A binder for this site on a Burkholderia transcriptional regulator faces a mixed chemical problem: nonpolar prolines, valines and aromatic rings lie beside aspartates, whose charged groups are costly to take out of water without a polar partner. No assay lies behind what follows; the structures and all effects on binding are computed.

Target sequence: MDLRTYLDAERGRLVKLASAISAHASDISAWANKKRPVPVPFGWPIERATSGSVTRIDLFPHDVIRDVWPELAQQKEIA

Starting nanobody, numbered sequentially along the chain: QVQLVESGGGSVQAGGSLRLSCAASGNSEYLFLMGWFRQGPGKEREGVASIETFRGKTYYTDSVKGRFTISQDNAKNTIYLQMNSLKPEDTAMYFCAGVYTFVPDPLAVSAYKYWGRGTQVTVSS

In the starting model, the binder's CDR1 offers Asn27, hydrogen-bonded to target Asp63, and Glu29, resting on target Pro37. From the same loop, Tyr30 lies against the target's Pro37, Phe60, Pro61 and Val64, and Phe32 against its Pro39 and Pro41. In CDR2, Phe54 meets the target's Asp27, Trp31, Pro39 and Phe42, while Arg55 forms a salt bridge with that aspartate. In CDR3, Tyr100 covers the target's Val40, Val64, Asp67 and Val68. Every change named below is in the binder.

Should F54A be made, as in round 1, recognition of the target is predicted to deteriorate. Alanine removes the ring that lies against the target's Asp27, Trp31, Pro39 and Phe42, and the variant cannot be placed reliably. A methyl group is probably too small to cover this largely nonpolar patch.

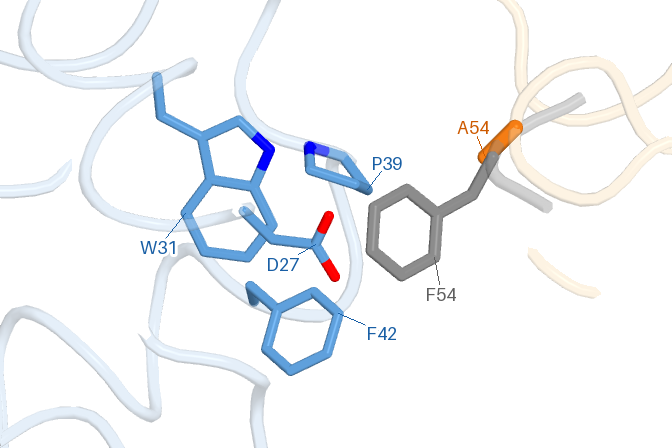
F54A beside target Asp27, Trp31, Pro39 and Phe42, with the old side chain gray, the new one orange and target residues blue. Throughout, dashed lines are the polar contacts of just the one model drawn; the text goes by what most predictions agree on, which may be fewer bonds.

The F54G, Y100N and Y114F variant of round 2 is predicted to be a much weaker binder than the best design so far, still the starting one. Glycine strips away the CDR2 ring, asparagine puts a short polar group where tyrosine covers the target's valines, and binder residue 114, which only grazes target Asp67, loses its hydroxyl. No dependable binding arrangement emerges, and the damage cannot be divided among the changes.

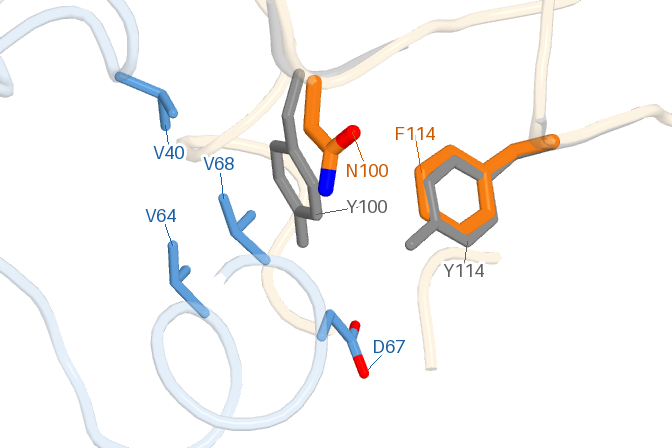
Y100N and Y114F, overlaid on the earlier design's pose, with target Val40, Val64, Asp67 and Val68.

With E29D, R55K and Y100D in round 3, the modelled grip on the target is far looser than before. The first two changes keep their charges while altering the reach toward target Pro37 and Asp27. The third brings a carboxylate toward the target's valines and Asp67, a plausible source of repulsion, though the complex is too uncertain to show it.

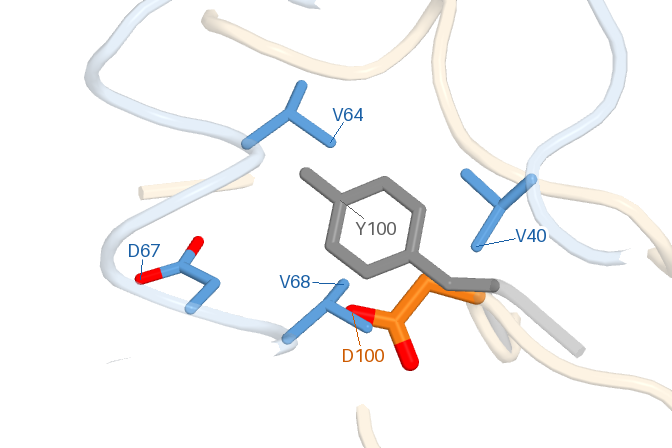
Y100D, overlaid on the earlier design's pose, with target Val40, Val64, Asp67 and Val68.

If Y30M, F32P and T101F are made together in round 4, recognition is expected to deteriorate sharply. CDR1 gives up both rings that lie on the target's prolines, and the new proline also restricts the loop's backbone. In CDR3, a bulky ring replaces a threonine that merely brushes target Pro41. The model offers no settled placement, so any of these could be responsible.

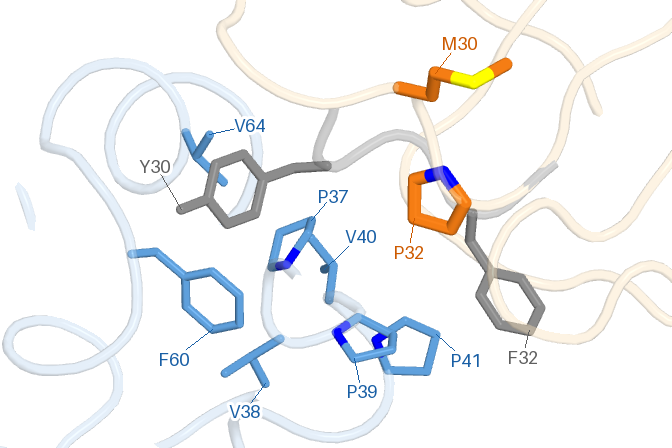
Y30M and F32P, overlaid on the earlier design's pose, with target Pro37, Pro39, Pro41, Phe60 and Val64.

Round 5's E29F and F54Y variant is computed to bind more weakly than the best design so far. Binder Phe29 rests on target Pro37 as the glutamate does. Binder Tyr54 keeps target Pro39 and Phe42 but loses Asp27 and Trp31. The binder's Phe32 also leaves target Pro39, and the Arg55 salt bridge breaks. The added hydroxyl may shift the ring, although a contribution from E29F cannot be excluded.

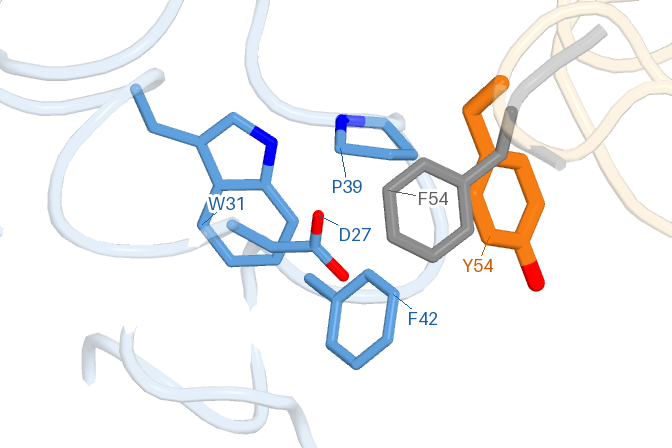
F54Y with target Asp27, Trp31, Pro39 and Phe42.

The predicted grip of the N27H, Y30R and F54W variant in round 6 is much looser than before. Histidine replaces the binder's hydrogen-bond partner for target Asp63, arginine brings charge to a nonpolar surface around target Pro37, and tryptophan enlarges the ring facing target Trp31 and Phe42. Poor fit is conceivable at each site, and there is no trustworthy structure to distinguish them.

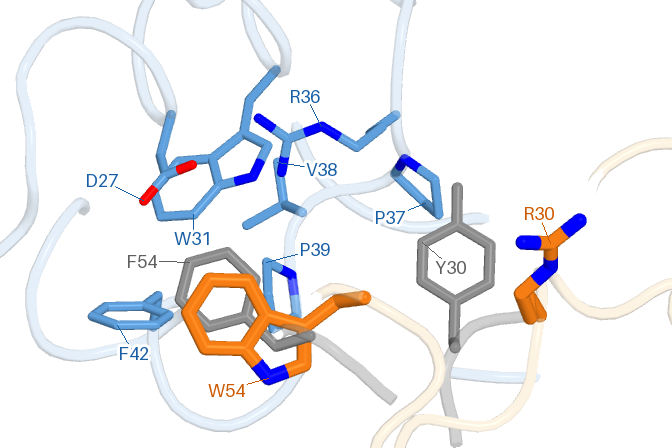
Y30R and F54W with target Asp27, Trp31, Pro37, Pro39 and Phe42.

Should R55G be made alone, as in round 7, recognition is predicted to continue essentially unaltered. The salt bridge to target Asp27 disappears, and glycine makes no lasting contact in its place. Such an ion pair may barely repay the cost of shedding water and immobilizing a long side chain. The starting design is retained.

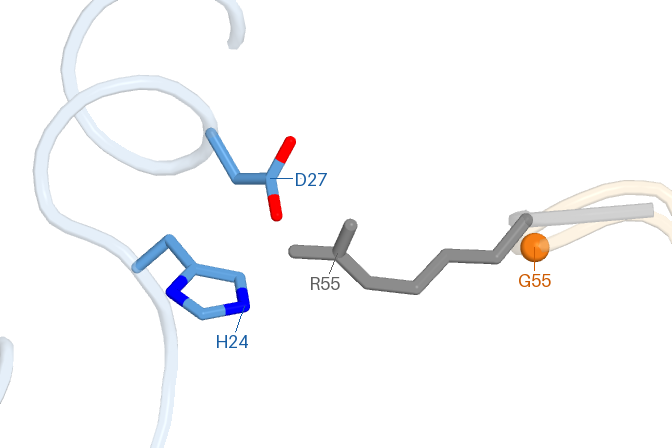
R55G with target His24 and Asp27.

In round 8, the Y30L and F32M variant is predicted to be a far weaker binder than the best design so far, and its position on the target is unresolved. Both replacements are hydrophobic, so nonpolar character alone seems insufficient. Flat rings may suit the target's Pro37, Pro39 and Pro41 better, since proline stacks well against aromatic faces, but the two changes are not separated.

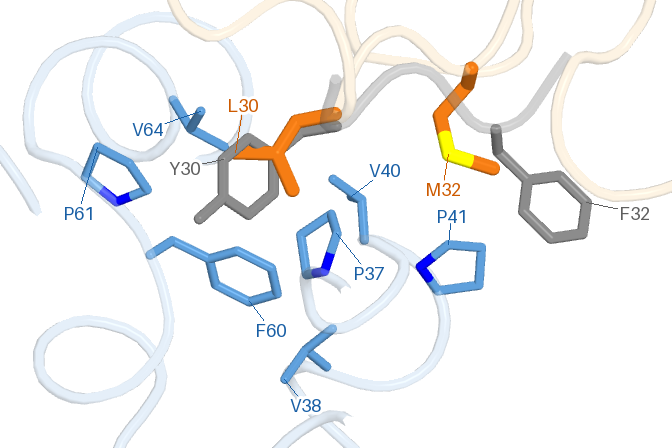
Y30L and F32M with target Pro37, Pro41, Phe60, Pro61 and Val64.

Round 9 combines Y100E with Y114K, and the computed grip is far looser than before. Both original tyrosines touch target Asp67, the second only lightly. Lysine could complement that acid, whereas glutamate sets like charge beside it and removes the ring covering the target's valines. This echoes round 3, but without a credible model of the complex it remains an inference.

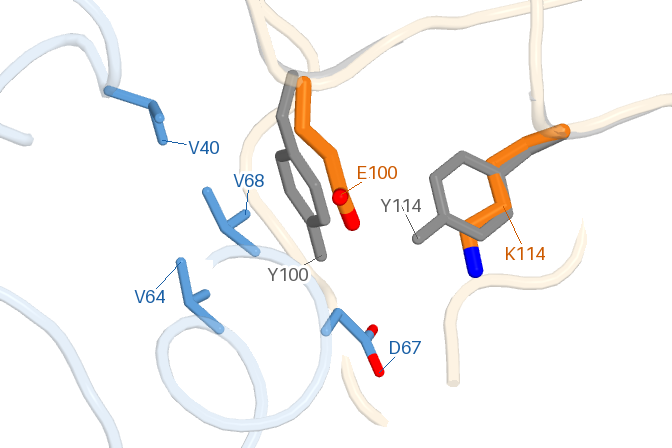
Y100E and Y114K, overlaid on the earlier design's pose, with target Val40, Val64, Asp67 and Val68.

When R55G is joined by A108S in round 10, recognition is expected to stay about the same. The bridge to target Asp27 is again lost without evident cost. Neither alanine nor serine at CDR3 position 108 engages the target steadily, so the extra hydroxyl has little to act on. Neither change is carried forward from this round.

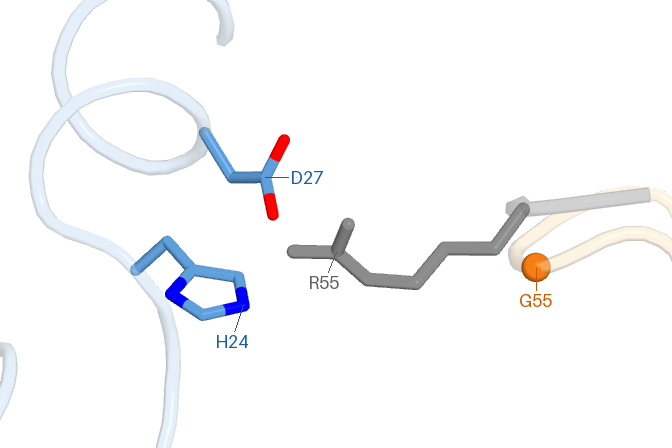
R55G with target His24 and Asp27.

The E29V variant of round 11 is about equal to the best design so far in predicted binding. Valine rests on target Pro37 just as glutamate does, suggesting that this contact has no need of the binder's negative charge. The starting design stays in place.

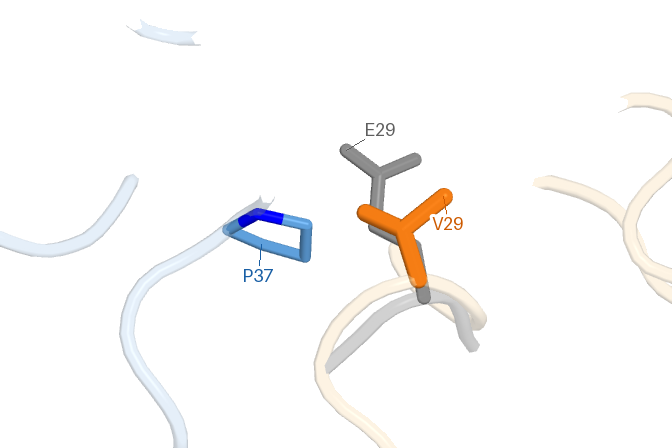
E29V with target Pro37.

With E29P, R55G and T101P in round 12, the modelled grip is tighter than before, and all three are carried forward. Binder Pro29 only skims target Pro37 and Gly55 gives up the salt bridge, while Pro101 lies against target Val68 where threonine brushes Pro41. Target Asp63 gains hydrogen bonds from the binder's Gln1 backbone and Tyr100, plus closer contact with Asn27, although Tyr100 leaves target Val40. Since R55G alone is neutral, the prolines may help by stiffening their loops, but neither is tested separately.

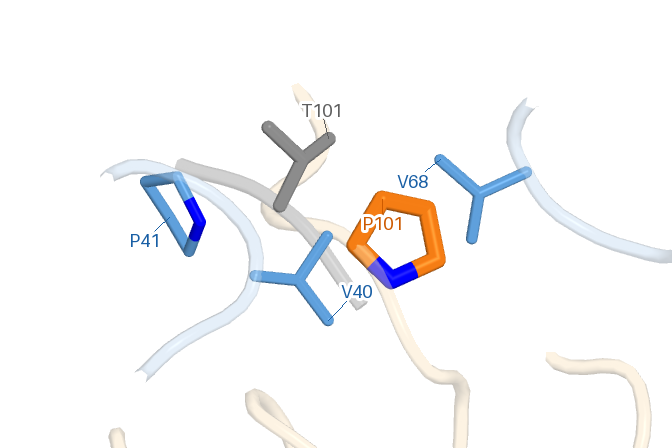
T101P with target Val40, Pro41 and Val68.

Should F102M be added, as in round 13, recognition is predicted to improve, and this variant becomes the best design so far. The gain belongs to this single CDR3 change, yet the contacts do not explain it. Methionine touches target Pro41 as lightly as phenylalanine does, and binder Pro101 loses its close contact with target Val68.

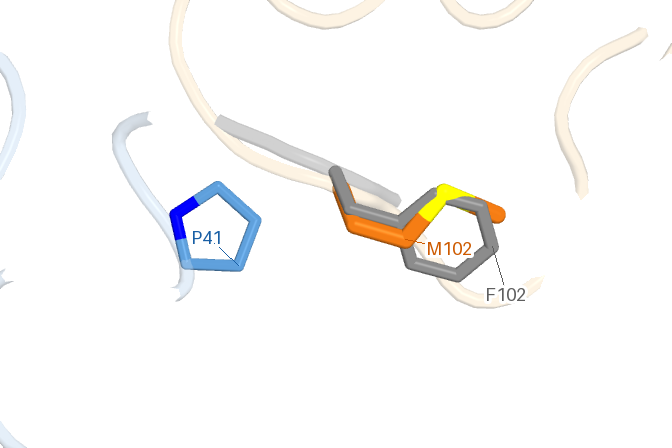
F102M with target Pro41.

The Y100R and P101A variant of round 14 is predicted to be a stronger binder than the best design so far, and replaces it. Binder Arg100 keeps tyrosine's contacts with target Val64, Asp67 and Val68, exchanging a hydrogen bond to Asp63 for a salt bridge with Asp67. Its long hydrocarbon stem and charged tip seem suited to valines bordered by an acid, though the accompanying change may share the credit. Binder Ala101 just grazes target Val40.

Elsewhere in this variant, binder Ser28 gains a hydrogen bond to target Asp63 as Gln1 loses its own. Binder Tyr30 gains target Pro39 and loses Phe60, and binder Asn27 leaves target Pro61.

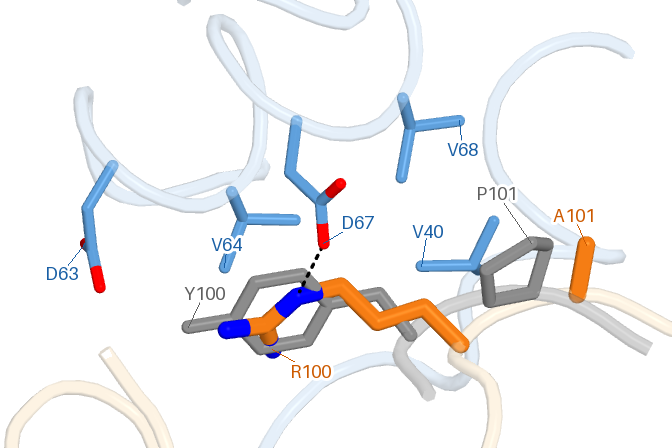
Y100R and P101A with target Val40, Asp63, Val64, Asp67 and Val68.

Round 15 makes N27D, Y30W and R100Y, and the expected grip is far looser than before, with no well-defined complex. Aspartate puts like charge where asparagine bonds to target Asp63, tryptophan enlarges the ring on target Pro37 and Pro39, and tyrosine forfeits the salt bridge with target Asp67. Tyrosine at binder position 100 is compatible with earlier designs, so the CDR1 changes probably account for part of the loss.

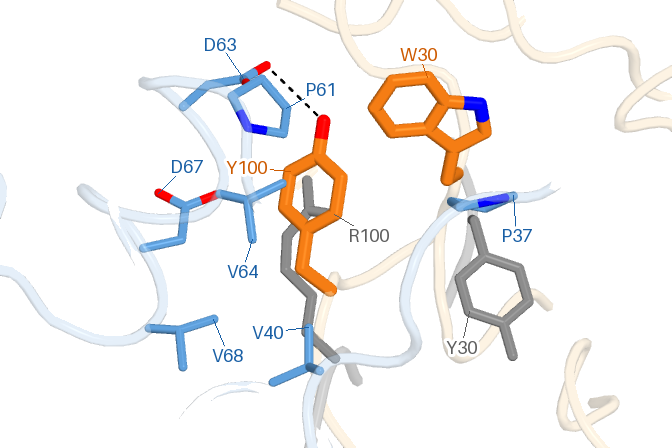
R100Y and Y30W with target Pro37, Asp63, Val64, Asp67 and Val68.

If F32N and F54V are made in round 16, recognition is predicted to deteriorate greatly. A polar amide replaces the ring on target Pro41, and a short branched side chain replaces the ring reaching target Trp31 and Phe42. The variant cannot be positioned with confidence. Lost nonpolar coverage is a likely cause, consistent with round 1.

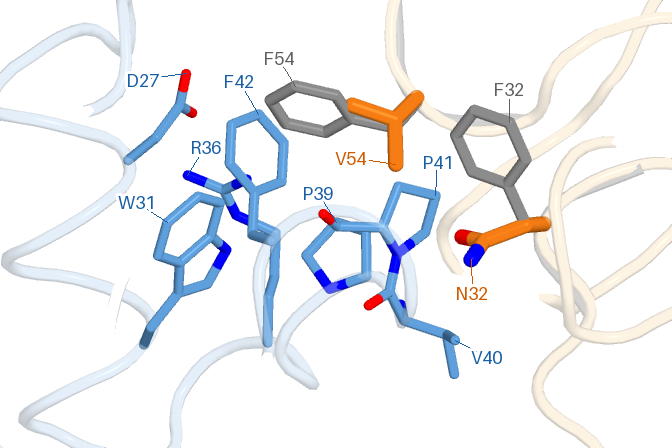
F54V and F32N, overlaid on the earlier design's pose, with target Trp31, Pro39, Pro41 and Phe42.

The S28L and Y114N variant of round 17 is computed to be a much weaker binder than the best design so far. In that design, binder Ser28 hydrogen-bonds to target Asp63, and binder Tyr114 both lies against target Asp67 and bonds to it. Leucine's side chain cannot donate a hydrogen bond, and asparagine may be too short to substitute for tyrosine. The uncertain placement leaves both explanations open.

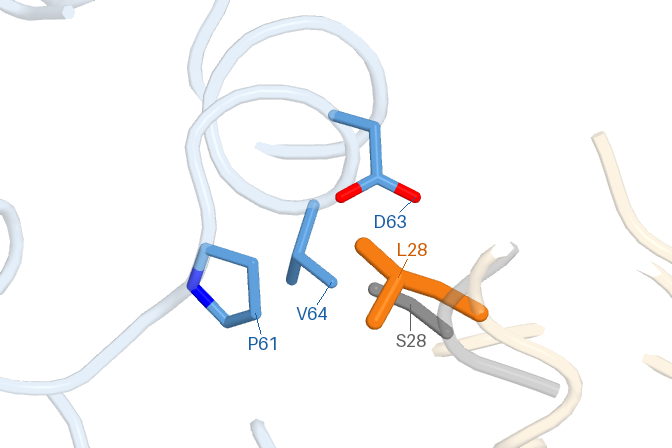
S28L, overlaid on the earlier design's pose, with target Pro61, Asp63 and Val64.

With S28N and R100L in round 18, the predicted grip is far looser than before, and no reliable arrangement is found. Asparagine can still donate a hydrogen bond, but may not meet target Asp63 with serine's geometry. Leucine could cover the target's valines yet offers nothing polar to Asp67. Either change could be the costly one.

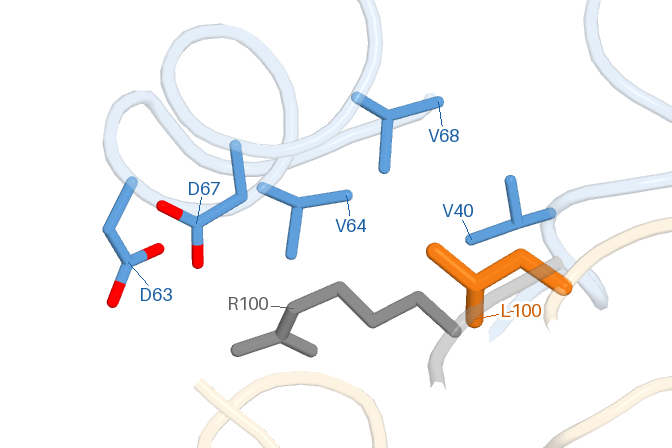
R100L with target Val40, Asp63, Val64, Asp67 and Val68.

The best design overall is that of round 14, which differs from the start by E29P, R55G, Y100R, T101A and F102M. It is predicted to bind far better than the starting nanobody, with moderate confidence in the modelled interface.

Final sequence: QVQLVESGGGSVQAGGSLRLSCAASGNSPYLFLMGWFRQGPGKEREGVASIETFGGKTYYTDSVKGRFTISQDNAKNTIYLQMNSLKPEDTAMYFCAGVRAMVPDPLAVSAYKYWGRGTQVTVSS

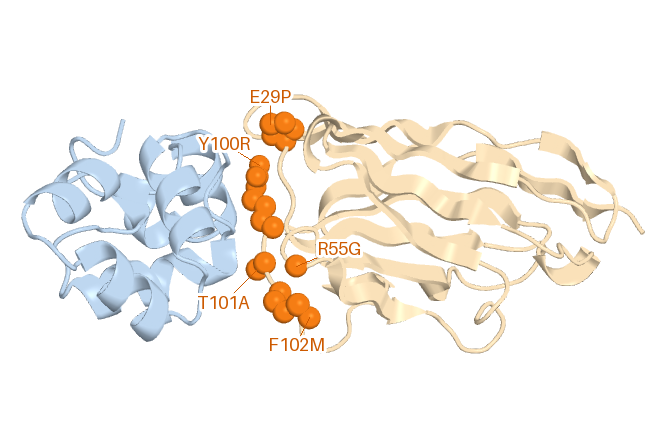
The whole final complex, with the target pale blue, the binder pale orange and side chains that differ from the start as orange spheres.

For the target's nonpolar surface, the predictions favor aromatic rings of particular sizes: binder Phe54 against target Asp27, Trp31, Pro39 and Phe42, binder Tyr30 on target Pro37 and Pro39, and binder Phe32 on target Pro41. Every variant replacing one of these fares worse, although only Phe54 is tested alone.

For the target's acidic helix, they favor hydrogen-bond donors and positive charge. The binder's Asn27 and Ser28 serve target Asp63, while its Arg100 and Lys113 form salt bridges with target Asp67 and its Tyr114 adds a hydrogen bond. Binder position 100 appears to need a large side chain that covers target Val64 and Val68 and ends in a polar group. Binder positions 29 and 55 are more permissive, and the salt bridge to target Asp27 seems dispensable. Methionine is preferred to phenylalanine at binder position 102, for reasons that remain unclear.

With the caution that most changes are assessed in combination, the predictions argue against shrinking or enlarging the three rings, placing acids opposite target Asp63 or Asp67, and putting short or purely nonpolar side chains at binder position 100.